# Fitting an antibody Fv to a bacterial SCP domain, replacement by replacement

The target was an SCP domain-containing protein from Bacteria, and the binder was an antibody Fv made of a heavy-chain and a light-chain variable domain.

Target sequence: MSDAPTDLFSAINAERTARGLPALAWDADVASVAQERSDDMAALGYFSHTSPTGETAFSLMDARGIPYGWAGENLARNNYPADQQVAVAIQDLMASAPHCDNLLSANYTYLGVGVAQDGAGMVYYTMIFIGPP

Starting Fv, heavy chain then light chain: VH: QVQLVQSGSEVKKPGASVKVSCKASGYNFLQALISWVRQAPGQGLEWMGWILIKRGKTKYGNNLQGRVTVTTDTSTATAYMEVRSLTSDDTAVYYCARTDVRNPTSGFDVWGQGTLVTVSS VL: DVVMTQSPLSLPVTLGQPASISCRSSQSLLDSYGENFLNWFQQRPGQSPRRLIYKGSNRASGVPDRFSGSGSGTTFTLKISRVEAEDVGIYYCMQNLKNPYTFGQGTKVEIK

Predicted structure:
Amino acid sequence: MSDAPTDLFSAINAERTARGLPALAWDADVASVAQERSDDMAALGYFSHTSPTGETAFSLMDARGIPYGWAGENLARNNYPADQQVAVAIQDLMASAPHCDNLLSANYTYLGVGVAQDGAGMVYYTMIFIGPP
Amino acid sequence: QVQLVQSGSEVKKPGASVKVSCKASGYNFLQALISWVRQAPGQGLEWMGWILIKRGKTKYGNNLQGRVTVTTDTSTATAYMEVRSLTSDDTAVYYCARTDVRNPTSGFDVWGQGTLVTVSS
Amino acid sequence: DVVMTQSPLSLPVTLGQPASISCRSSQSLLDSYGENFLNWFQQRPGQSPRRLIYKGSNRASGVPDRFSGSGSGTTFTLKISRVEAEDVGIYYCMQNLKNPYTFGQGTKVEIK
């Protein structure tokens, strides 16, 4: 089984470098927040930037003391076969102007990715981008 | 049919505790955030707290000073709210209300019928 | 805490006429992705509240189309296009973006 967080991270950087943007560096603390977000969506069955209890990527990063001056979150979900899941997620994000703007923003320097699957086979992807304070 | 049915009214003395039940039916009990809201006579609504049923996670309002505990019994699809150290200021109708966790922006889509708690000496 | 301020607090209305209720929050109710966490509830005399509007403008299932919500960010309006006798009661706005969830003071709608 491929490592979906690493595959998505690499695919995002491929889109950026193809357009002359610097690759984003992986941030393990940001990735842990992204993973919590994906786990929560898979467990509770919602798909939203705000959890049922009011948490966001931003509030979770703030509570953990993760510094940033710029931050953004992209979400995706699909239930395609495992060898197509990341490619479909990227295609959908690139087709959406707000998500594409996050992916290609020059304000970000770090990326963390989280991935979780629910009991029905739906896969939830969280991409959290940060830039320096 | 989605319903929340609460326990009956209660009369309590100052210093006592009260525990109000809220029995759910017609939906998956675990797919809910249950809030408790009270309304003193002639007054507005005050949110007291919520419980995220599936995780047992709780959050409480600032004015309750640790006197409120919200719990659940998943085997009976029932949420409970207990207020300790009652004073006359706690006289109110207490409501339970559901948020469907799959639609967190949807607010309280179902309300219980309310439980009057009267605190008098 | 996010403070919710309703205006007016008392609204006498003639049957068949429109009514309009304003709700202002002390902080924006837009999340970072553009969703408003603003709800309107109706409480008829002697009854529990019921949801009318969520996300600022979405009418709940079973709510008559004479009810509409508008606004974004910090300023929201509930409108009743033609008041009926069954619309008597108290109307509350509520935010559920930030804990603690907070309500406006309520607006009492009554037939004059």
């Amino acid at each position: 089984m491929s490592d979906a967080p690493t595959d998505l991270f690499s695919a995002i950087n491929a889109e950026r470098t193809a357009r002359g943007l610097p690759a984003l560096a992986w941030d393990a603390d940001v990735a842990s927040v992204a993973q919590e977000r994906s786990d929560d969506m898979a467990a509770l069955g919602y798909f939203s930037h705000t959890s049922p209890t009011g948490e966001t990527a931003f509030s979770l990063m703030d509570a953990r003391g993760i510094p940033y001056g710029w931050a953004g979150e992209n979400l995706a979900r699909n239930n395609y076969p495992a060898d197509q899941q990341v490619a479909v997620a990227i295609q959908d994000l690139m087709a959406s102007a707000p998500h594409c703007d996050n992916l290609l923003s020059a304000n970000y320097t770090y990326l963390g990715v989280g991935v979780a699957q629910d009991g029905a086979g739906m896969v939830y992807y969280t991409m959290i981008f940060i830039g320096p304070p | 049919q989605v319903q929340l049915v609460q326990s009956g009214s209660e009369v309590k003395k100052p210093g006592a505790s009260v525990k109000v039940s809220c029995k759910a039916s017609g939906y998956n009990f675990l797919q809910a955030l249950i809030s408790w809201v009270r309304q003193a006579p002639g007054q507005g609504l005050e949110w007291m707290g919520w419980i995220l049923i599936k995780r047992g996670k709780t959050k409480y309002g600032n004015n309750l000073q640790g006197r409120v505990t919200v719990t659940t019994d998943t085997s009976t699809a029932t949420a409970y709210m207990e207020v300790r150290s009652l004073t006359s200021d706690d006289t109110a109708v207490y409501y339970c209300a559901r948020t469907d966790v799959r639609n967190p922006t949807s607010g309280f889509d179902v309300w219980g019928q309310g439980t009057l708690v009267t605190v008098s000496s | 805490d996010v403070v919710m301020t309703q205006s007016p607090l008392s609204l006498p209305v003639t049957l068949g006429q429109p009514a309009s209720i304003s709700c202002r929050s002390s902080q924006s109710l837009l999340d970072s992705y553009g969703e408003n966490f603003l709800n309107w509830f109706q409480q008829r005399p002697g009854q529990s509240p019921r949801r009318l509007i969520y996300k600022g403008s979405n009418r709940a299932s079973g709510v008559p189309d004479r009810f509409s919500g508008s606004g974004s960010g910090t300023t929201f309006t509930l409108k009743i296009s033609r008041v009926e006798a069954e619309d008597v009661g108290i109307y509350y706005c509520m935010q559920n973006l930030k804990n603690p969830y907070t309500f406006g003071q309520g607006t009492k709608v009554e037939i004059k």

Residues are numbered sequentially along each chain, not by an antibody scheme. All structures here were modelled, and every verdict on binding was likewise calculated; nothing was tested in a lab.

The site on the target combined a helix carrying Asp40, Ala43 and Leu44, a loop running from Gly45 to Glu55, and nearby Phe58 and Glu73. In the starting model, the heavy chain covered the helix and the Pro52-Thr53 part of the loop. The light chain sat over His49, Thr50, Phe58 and Glu73. "The parent" below means the best design so far, and each mutant was compared with it.

## Heavy-chain loops over the helix and Pro52

The first mutant combined heavy-chain lysine 54 to glutamate with light-chain leucine 97 to serine. It was predicted to destabilize the complex, so the parent stood. Heavy-chain Lys54, in CDR-H2, had used its side chain to hydrogen-bond to the backbone of the target's Ala43 while resting against Leu44. Light-chain Leu97, in CDR-L3, only grazed Gly54. Neither new side chain could be placed reliably. One plausible factor is charge: glutamate put a negative group on a loop that already faced the target's Asp40.

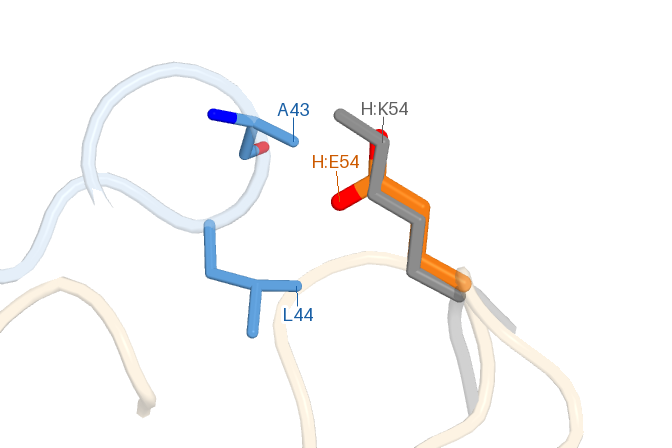
Heavy-chain lysine 54 (gray) to glutamate (orange), laid onto the earlier pose, with the target's Ala43 and Leu44 in blue. Dashes in these pictures mark polar contacts in a single prediction; only those that persist from model to model count as bonds in the text.

The next mutant paired heavy-chain valine 101 to tryptophan with light-chain aspartate 31 to threonine. It ranked worse and was dropped. Val101, in CDR-H3, had nestled against the target's Leu44 and Pro52, and Asp31, in CDR-L1, had hydrogen-bonded to Thr50. The model gave no dependable contacts for either replacement. Tryptophan is much larger than valine and may have been hard to fit there, though the light-chain change could equally be to blame.

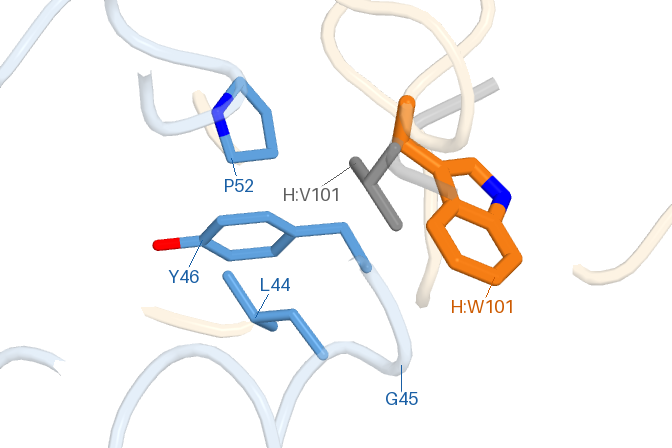
Heavy-chain valine 101 to tryptophan, near the target's Leu44, Gly45, Tyr46 and Pro52.

Heavy-chain arginine 55 to asparagine was tried alone. The predicted effect was negative, and the parent kept its arginine. This CDR-H2 residue had formed a salt bridge with the target's Asp40. Asparagine is polar but uncharged, so it could not have kept that salt bridge, which probably accounts for the loss. Its own position was not modelled with confidence.

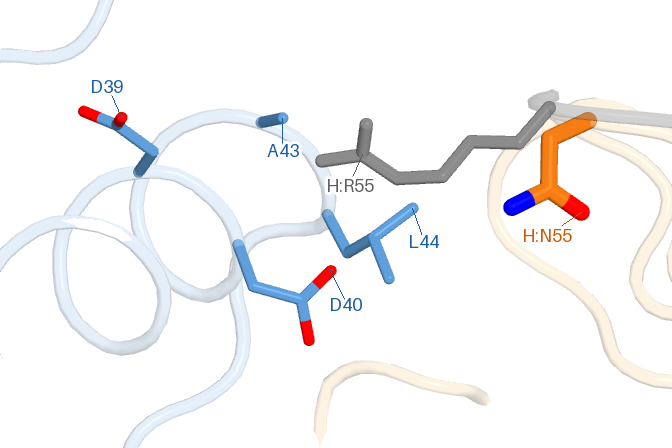
Heavy-chain arginine 55 to asparagine, near the target's Asp39, Asp40, Ala43 and Leu44.

## The light-chain CDR-L1 loop over His49, Thr50 and Glu73

Light-chain phenylalanine 37 to glycine, also a single replacement, was computed to be unfavorable and went no further. Phe37, in CDR-L1, had packed against the target's Thr50. Glycine has no side chain to do so, and it also makes a loop more flexible. Either could have contributed, and the contacts alone do not say which.

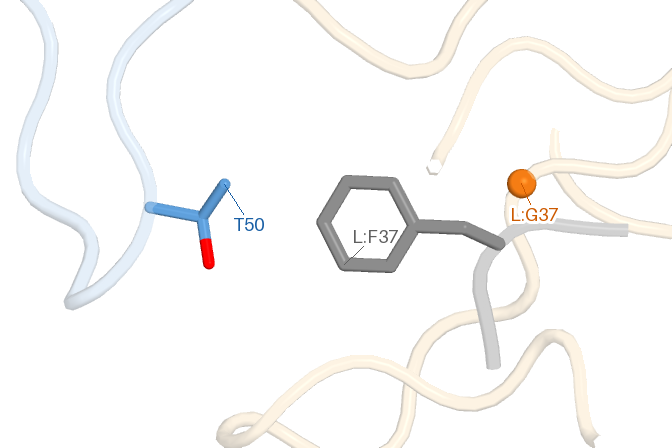
Light-chain phenylalanine 37 to glycine, near the target's Thr50.

Light-chain aspartate 31 to glutamate came next, by itself. This mutant was expected to be a stronger binder, and it became the new parent. The contacts do not explain why: the hydrogen bond from Asp31 to the target's Thr50 gave way to light touches on His49 and Thr50, and neighboring light-chain Ser32 lost its packing on Phe58. What can be said is that the negative charge was kept, on a slightly longer side chain.

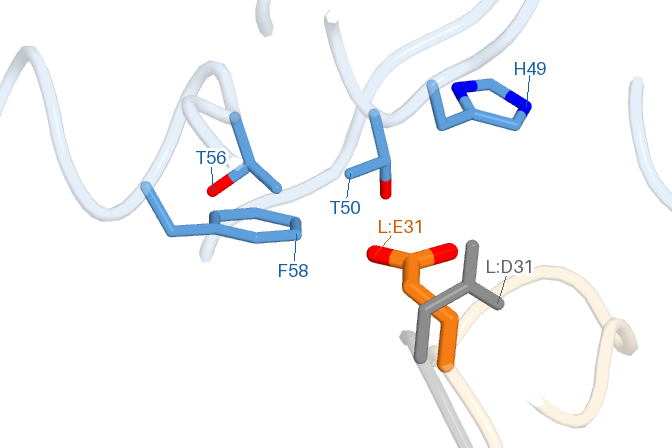
Light-chain aspartate 31 to glutamate, near the target's His49, Thr50, Thr56 and Phe58.

Light-chain tyrosine 33 to arginine was then tested on that parent. It ranked worse, so Tyr33 stayed. The tyrosine had packed on the target's His49, Phe58 and Glu73, and its side chain had hydrogen-bonded to the backbone of Glu73. No trustworthy placement emerged for the arginine. Being longer and charged, it may simply have fitted poorly in the space the tyrosine had occupied.

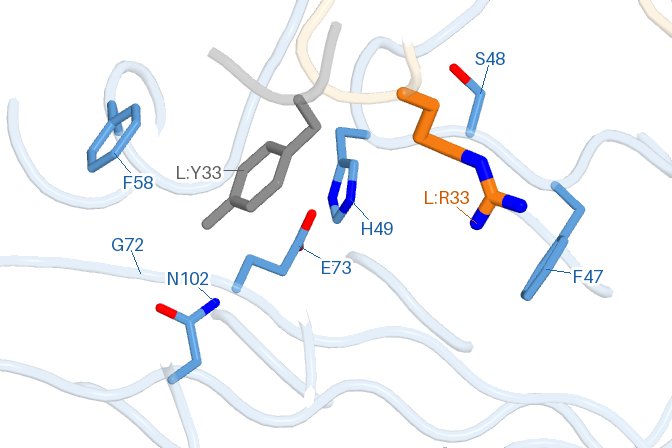
Light-chain tyrosine 33 to arginine, near the target's Phe47, Ser48, His49, Phe58, Gly72, Glu73 and Asn102.

Another mutant joined heavy-chain alanine 32 to serine, in CDR-H1, with light-chain serine 32 to tyrosine, in CDR-L1. The pair was predicted to stabilize the complex, and both replacements were carried forward. Heavy-chain residue 32 had no lasting contact with the target before or after. Light-chain Ser32 had only brushed Phe58, whereas Tyr32 packed on His49, Phe58, Gly72 and Glu73. Its side chain also hydrogen-bonded to the backbone of Ala71 and Glu73, and to Asn102. Elsewhere, light-chain Asn99 gained a hydrogen bond to the backbone of Thr53, while Tyr33 moved off Phe58. A large aromatic side chain with a hydroxyl plausibly suited this mixed surface, but the pair was never separated.

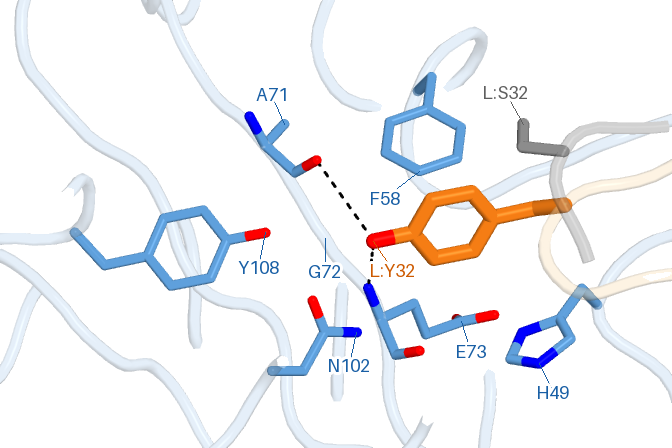
Light-chain serine 32 to tyrosine, near the target's His49, Phe58, Ala71, Gly72, Glu73, Asn102 and Tyr108.

## The center of the interface, from Pro52 to Glu55

Heavy-chain leucine 33 to tyrosine was combined with light-chain tyrosine 101 to leucine. This mutant was expected to be a much weaker binder, and the parent was unchanged. Leu33, in CDR-H1, lightly touched the target's Pro52 and Thr53; Tyr101, in CDR-L3, skimmed Pro52. How the new side chains sat was unclear. Such slight contacts do not account for so large a drop, though a bulkier, more polar residue at heavy-chain position 33 may have been poorly accommodated.

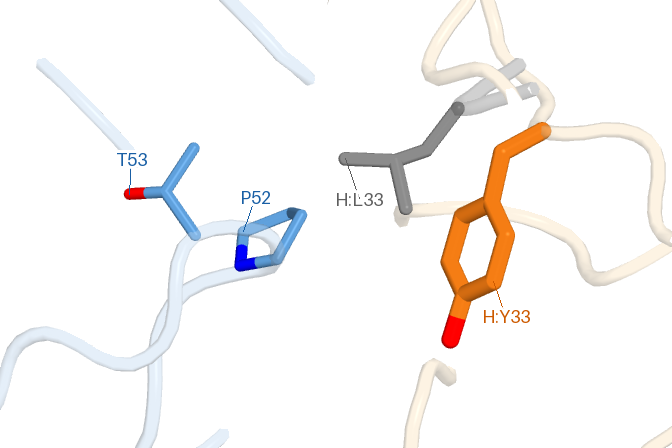
Heavy-chain leucine 33 to tyrosine, near the target's Pro52 and Thr53.

Heavy-chain lysine 54 to alanine was joined by light-chain leucine 97 to lysine. Together they were computed to be favorable, and both entered the parent. On contacts alone this is puzzling. Lys54 gave up its hydrogen bond to the backbone of the target's Ala43 and most of its packing on Leu44, which Ala54 just grazed. Leu97 had made faint contact with Thr50 and Gly54; Lys97 made none that lasted. Light-chain Asn99 lost its bond to the Thr53 backbone, though heavy-chain Thr105 began to pack on Thr50. That one gain hardly explains the result.

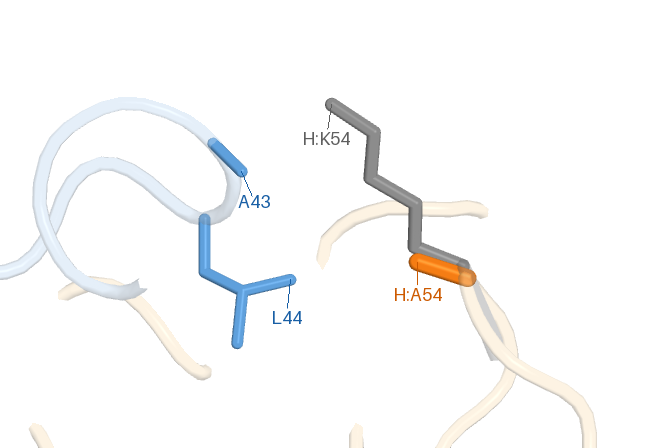
Heavy-chain lysine 54 to alanine, near the target's Ala43 and Leu44.

Heavy-chain leucine 33 to phenylalanine was tried with heavy-chain lysine 57 to arginine. The predicted effect was strongly negative, and neither was kept. Leu33 still had its light touch on Pro52 and Thr53, and Lys57, in CDR-H2, held a salt bridge with the target's Glu55. Both replacements were left without a clear position. Arginine keeps the positive charge, so lost charge is not the answer; added bulk at either position may be, but the pair cannot be untangled.

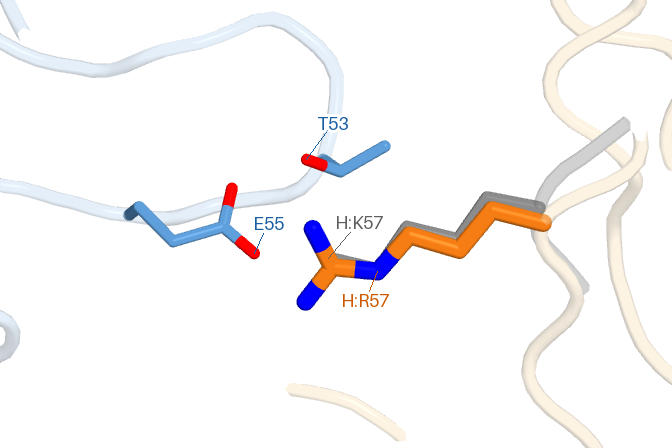
Heavy-chain lysine 57 to arginine, laid onto the earlier pose, near the target's Thr53 and Glu55.

## Asp40 on one side, His49 and Asn102 on the other

Heavy-chain arginine 55 to tryptophan was paired with light-chain tyrosine 33 to phenylalanine. The mutant ranked far worse, and the parent remained. Arg55 had been bridging to the target's Asp40 and packing on Leu44. Tyr33 had packed on His49, with hydrogen bonds to the Glu73 backbone and to Asn102. The new contacts could not be resolved. Tryptophan has no charge to offer Asp40, which is a likely part of the problem, but the tyrosine's lost hydroxyl may also have mattered.

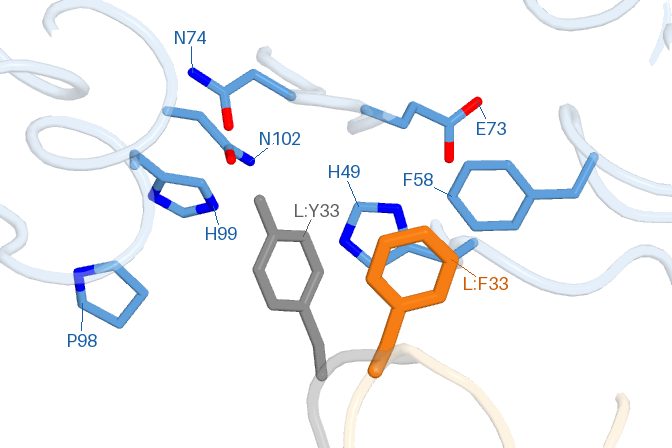
Light-chain tyrosine 33 to phenylalanine, near the target's His49, Glu73, Asn102 and surrounding residues.

Light-chain tyrosine 33 to glycine was made together with light-chain phenylalanine 37 to tyrosine. The predicted effect was close to neutral, so the parent was retained. Gly33 kept only a faint touch on the target's His49, losing the links to Glu73 and Asn102. Tyr37 still packed on Thr50 and added a hydrogen bond to it, while heavy-chain Thr105 came away from the same residue. The new hydrogen bond may have offset some of the losses.

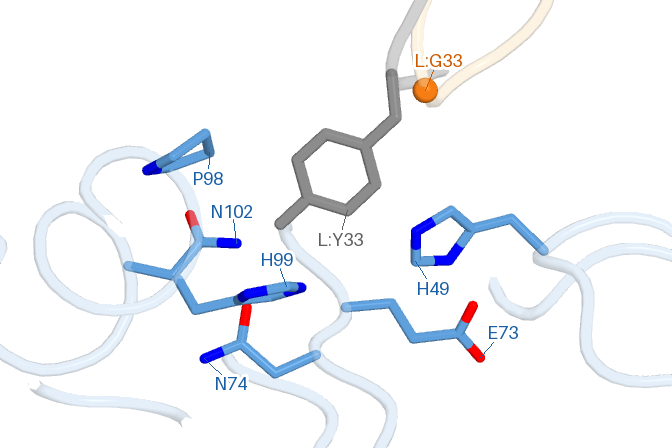
Light-chain tyrosine 33 to glycine, near the target's His49, Glu73, Asn102 and surrounding residues.

Heavy-chain leucine 33 to glutamate was combined with light-chain tyrosine 32 to valine. This was predicted to destabilize the complex severely, and the parent held. Leu33 had its usual slight contact with Pro52 and Thr53. Light-chain Tyr32 was packing on His49, Phe58, Gly72 and Glu73 and hydrogen-bonding to the Glu73 backbone and Asn102. The mutant's contacts were too uncertain to read. Valine has neither ring nor hydroxyl to replace those interactions, a probable contributor, but the glutamate may have done harm too.

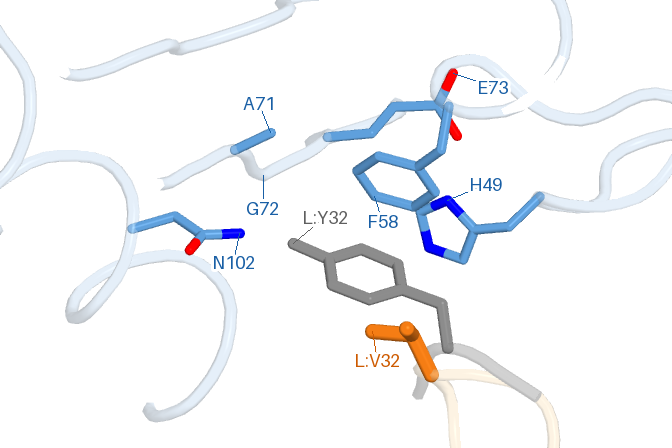
Light-chain tyrosine 32 to valine, laid onto the earlier pose, near the target's His49, Phe58, Ala71, Gly72, Glu73 and Asn102.

Light-chain tyrosine 33 to histidine was tested with light-chain phenylalanine 37 to asparagine. The mutant ranked better and took over as the parent. His33 packed on the target's His49 and hydrogen-bonded to it, in exchange for the tyrosine's bonds to Glu73 and Asn102. Asn37 made no lasting contact, where Phe37 had packed on Thr50. The smaller, polar aromatic ring may have suited His49, but the two replacements were not tested apart.

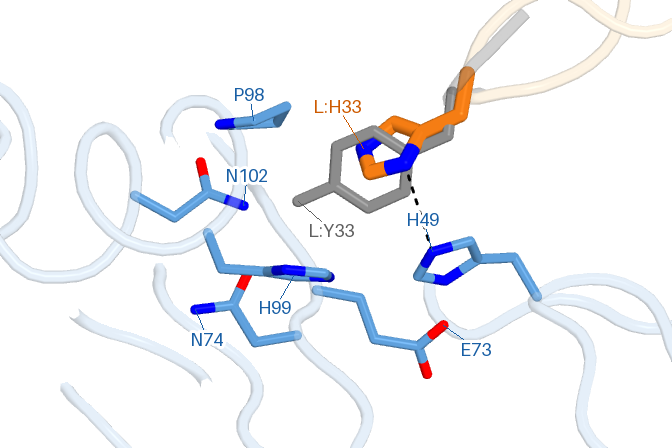
Light-chain tyrosine 33 to histidine, near the target's His49, Glu73, Asn102 and surrounding residues.

## The final design

That last mutant was the overall best, and it was predicted to bind far better than the starting Fv. It carried serine 32 and alanine 54 in the heavy chain, and glutamate 31, tyrosine 32, histidine 33, asparagine 37 and lysine 97 in the light chain. Its modelled interface was held with only moderate confidence.

Final Fv, heavy chain then light chain: VH: QVQLVQSGSEVKKPGASVKVSCKASGYNFLQSLISWVRQAPGQGLEWMGWILIARGKTKYGNNLQGRVTVTTDTSTATAYMEVRSLTSDDTAVYYCARTDVRNPTSGFDVWGQGTLVTVSS VL: DVVMTQSPLSLPVTLGQPASISCRSSQSLLEYHGENNLNWFQQRPGQSPRRLIYKGSNRASGVPDRFSGSGSGTTFTLKISRVEAEDVGIYYCMQNKKNPYTFGQGTKVEIK

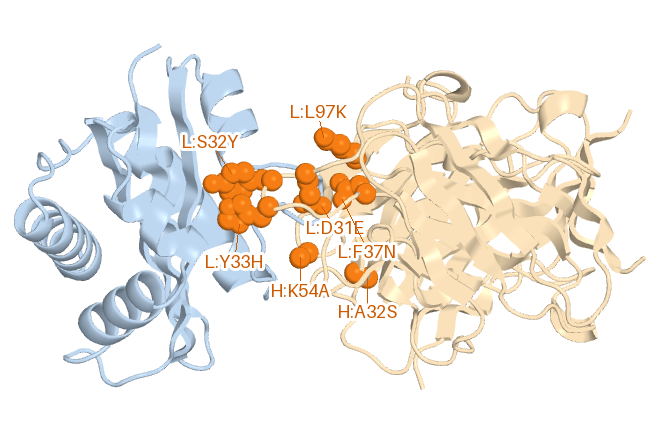
The whole final complex, with the target in pale blue, the binder in pale orange and the side chains that differ from the start as orange spheres.

## What this target wants from a binder

The predictions favored a positive charge at heavy-chain position 55, facing the target's Asp40. Asparagine alone was unfavorable there, and tryptophan was worse still in a pair. Lys57, opposite Glu55, is also best left alone, although its only replacement was tested alongside another.

Heavy-chain position 33 favored leucine. Tyrosine, phenylalanine and glutamate all came with large predicted losses, but always with a partner. Position 54 tolerated small alanine and not glutamate, again in pairs. Tryptophan at position 101 is a doubtful choice for the same reason. Trp50, Leu52, Arg102 and Pro104 touched the target in the final model but were never varied, so their importance is unproven.

In the light chain, position 32 favored tyrosine, which reached His49, Phe58, Glu73 and Asn102; this too rests on paired mutants. Position 31 favored glutamate over aspartate, a result from a single replacement. Position 33 did not suit arginine, and histidine looked best there, though only together with asparagine 37. Position 37 did not need its aromatic ring in that setting, but glycine alone was unfavorable.

In short, the predictions favored keeping positive charge opposite Asp40 and Glu55, a compact greasy residue near Pro52, and polar aromatic side chains around His49. They advised against uncharged residues at heavy-chain position 55 and any of the tested substitutes for Leu33.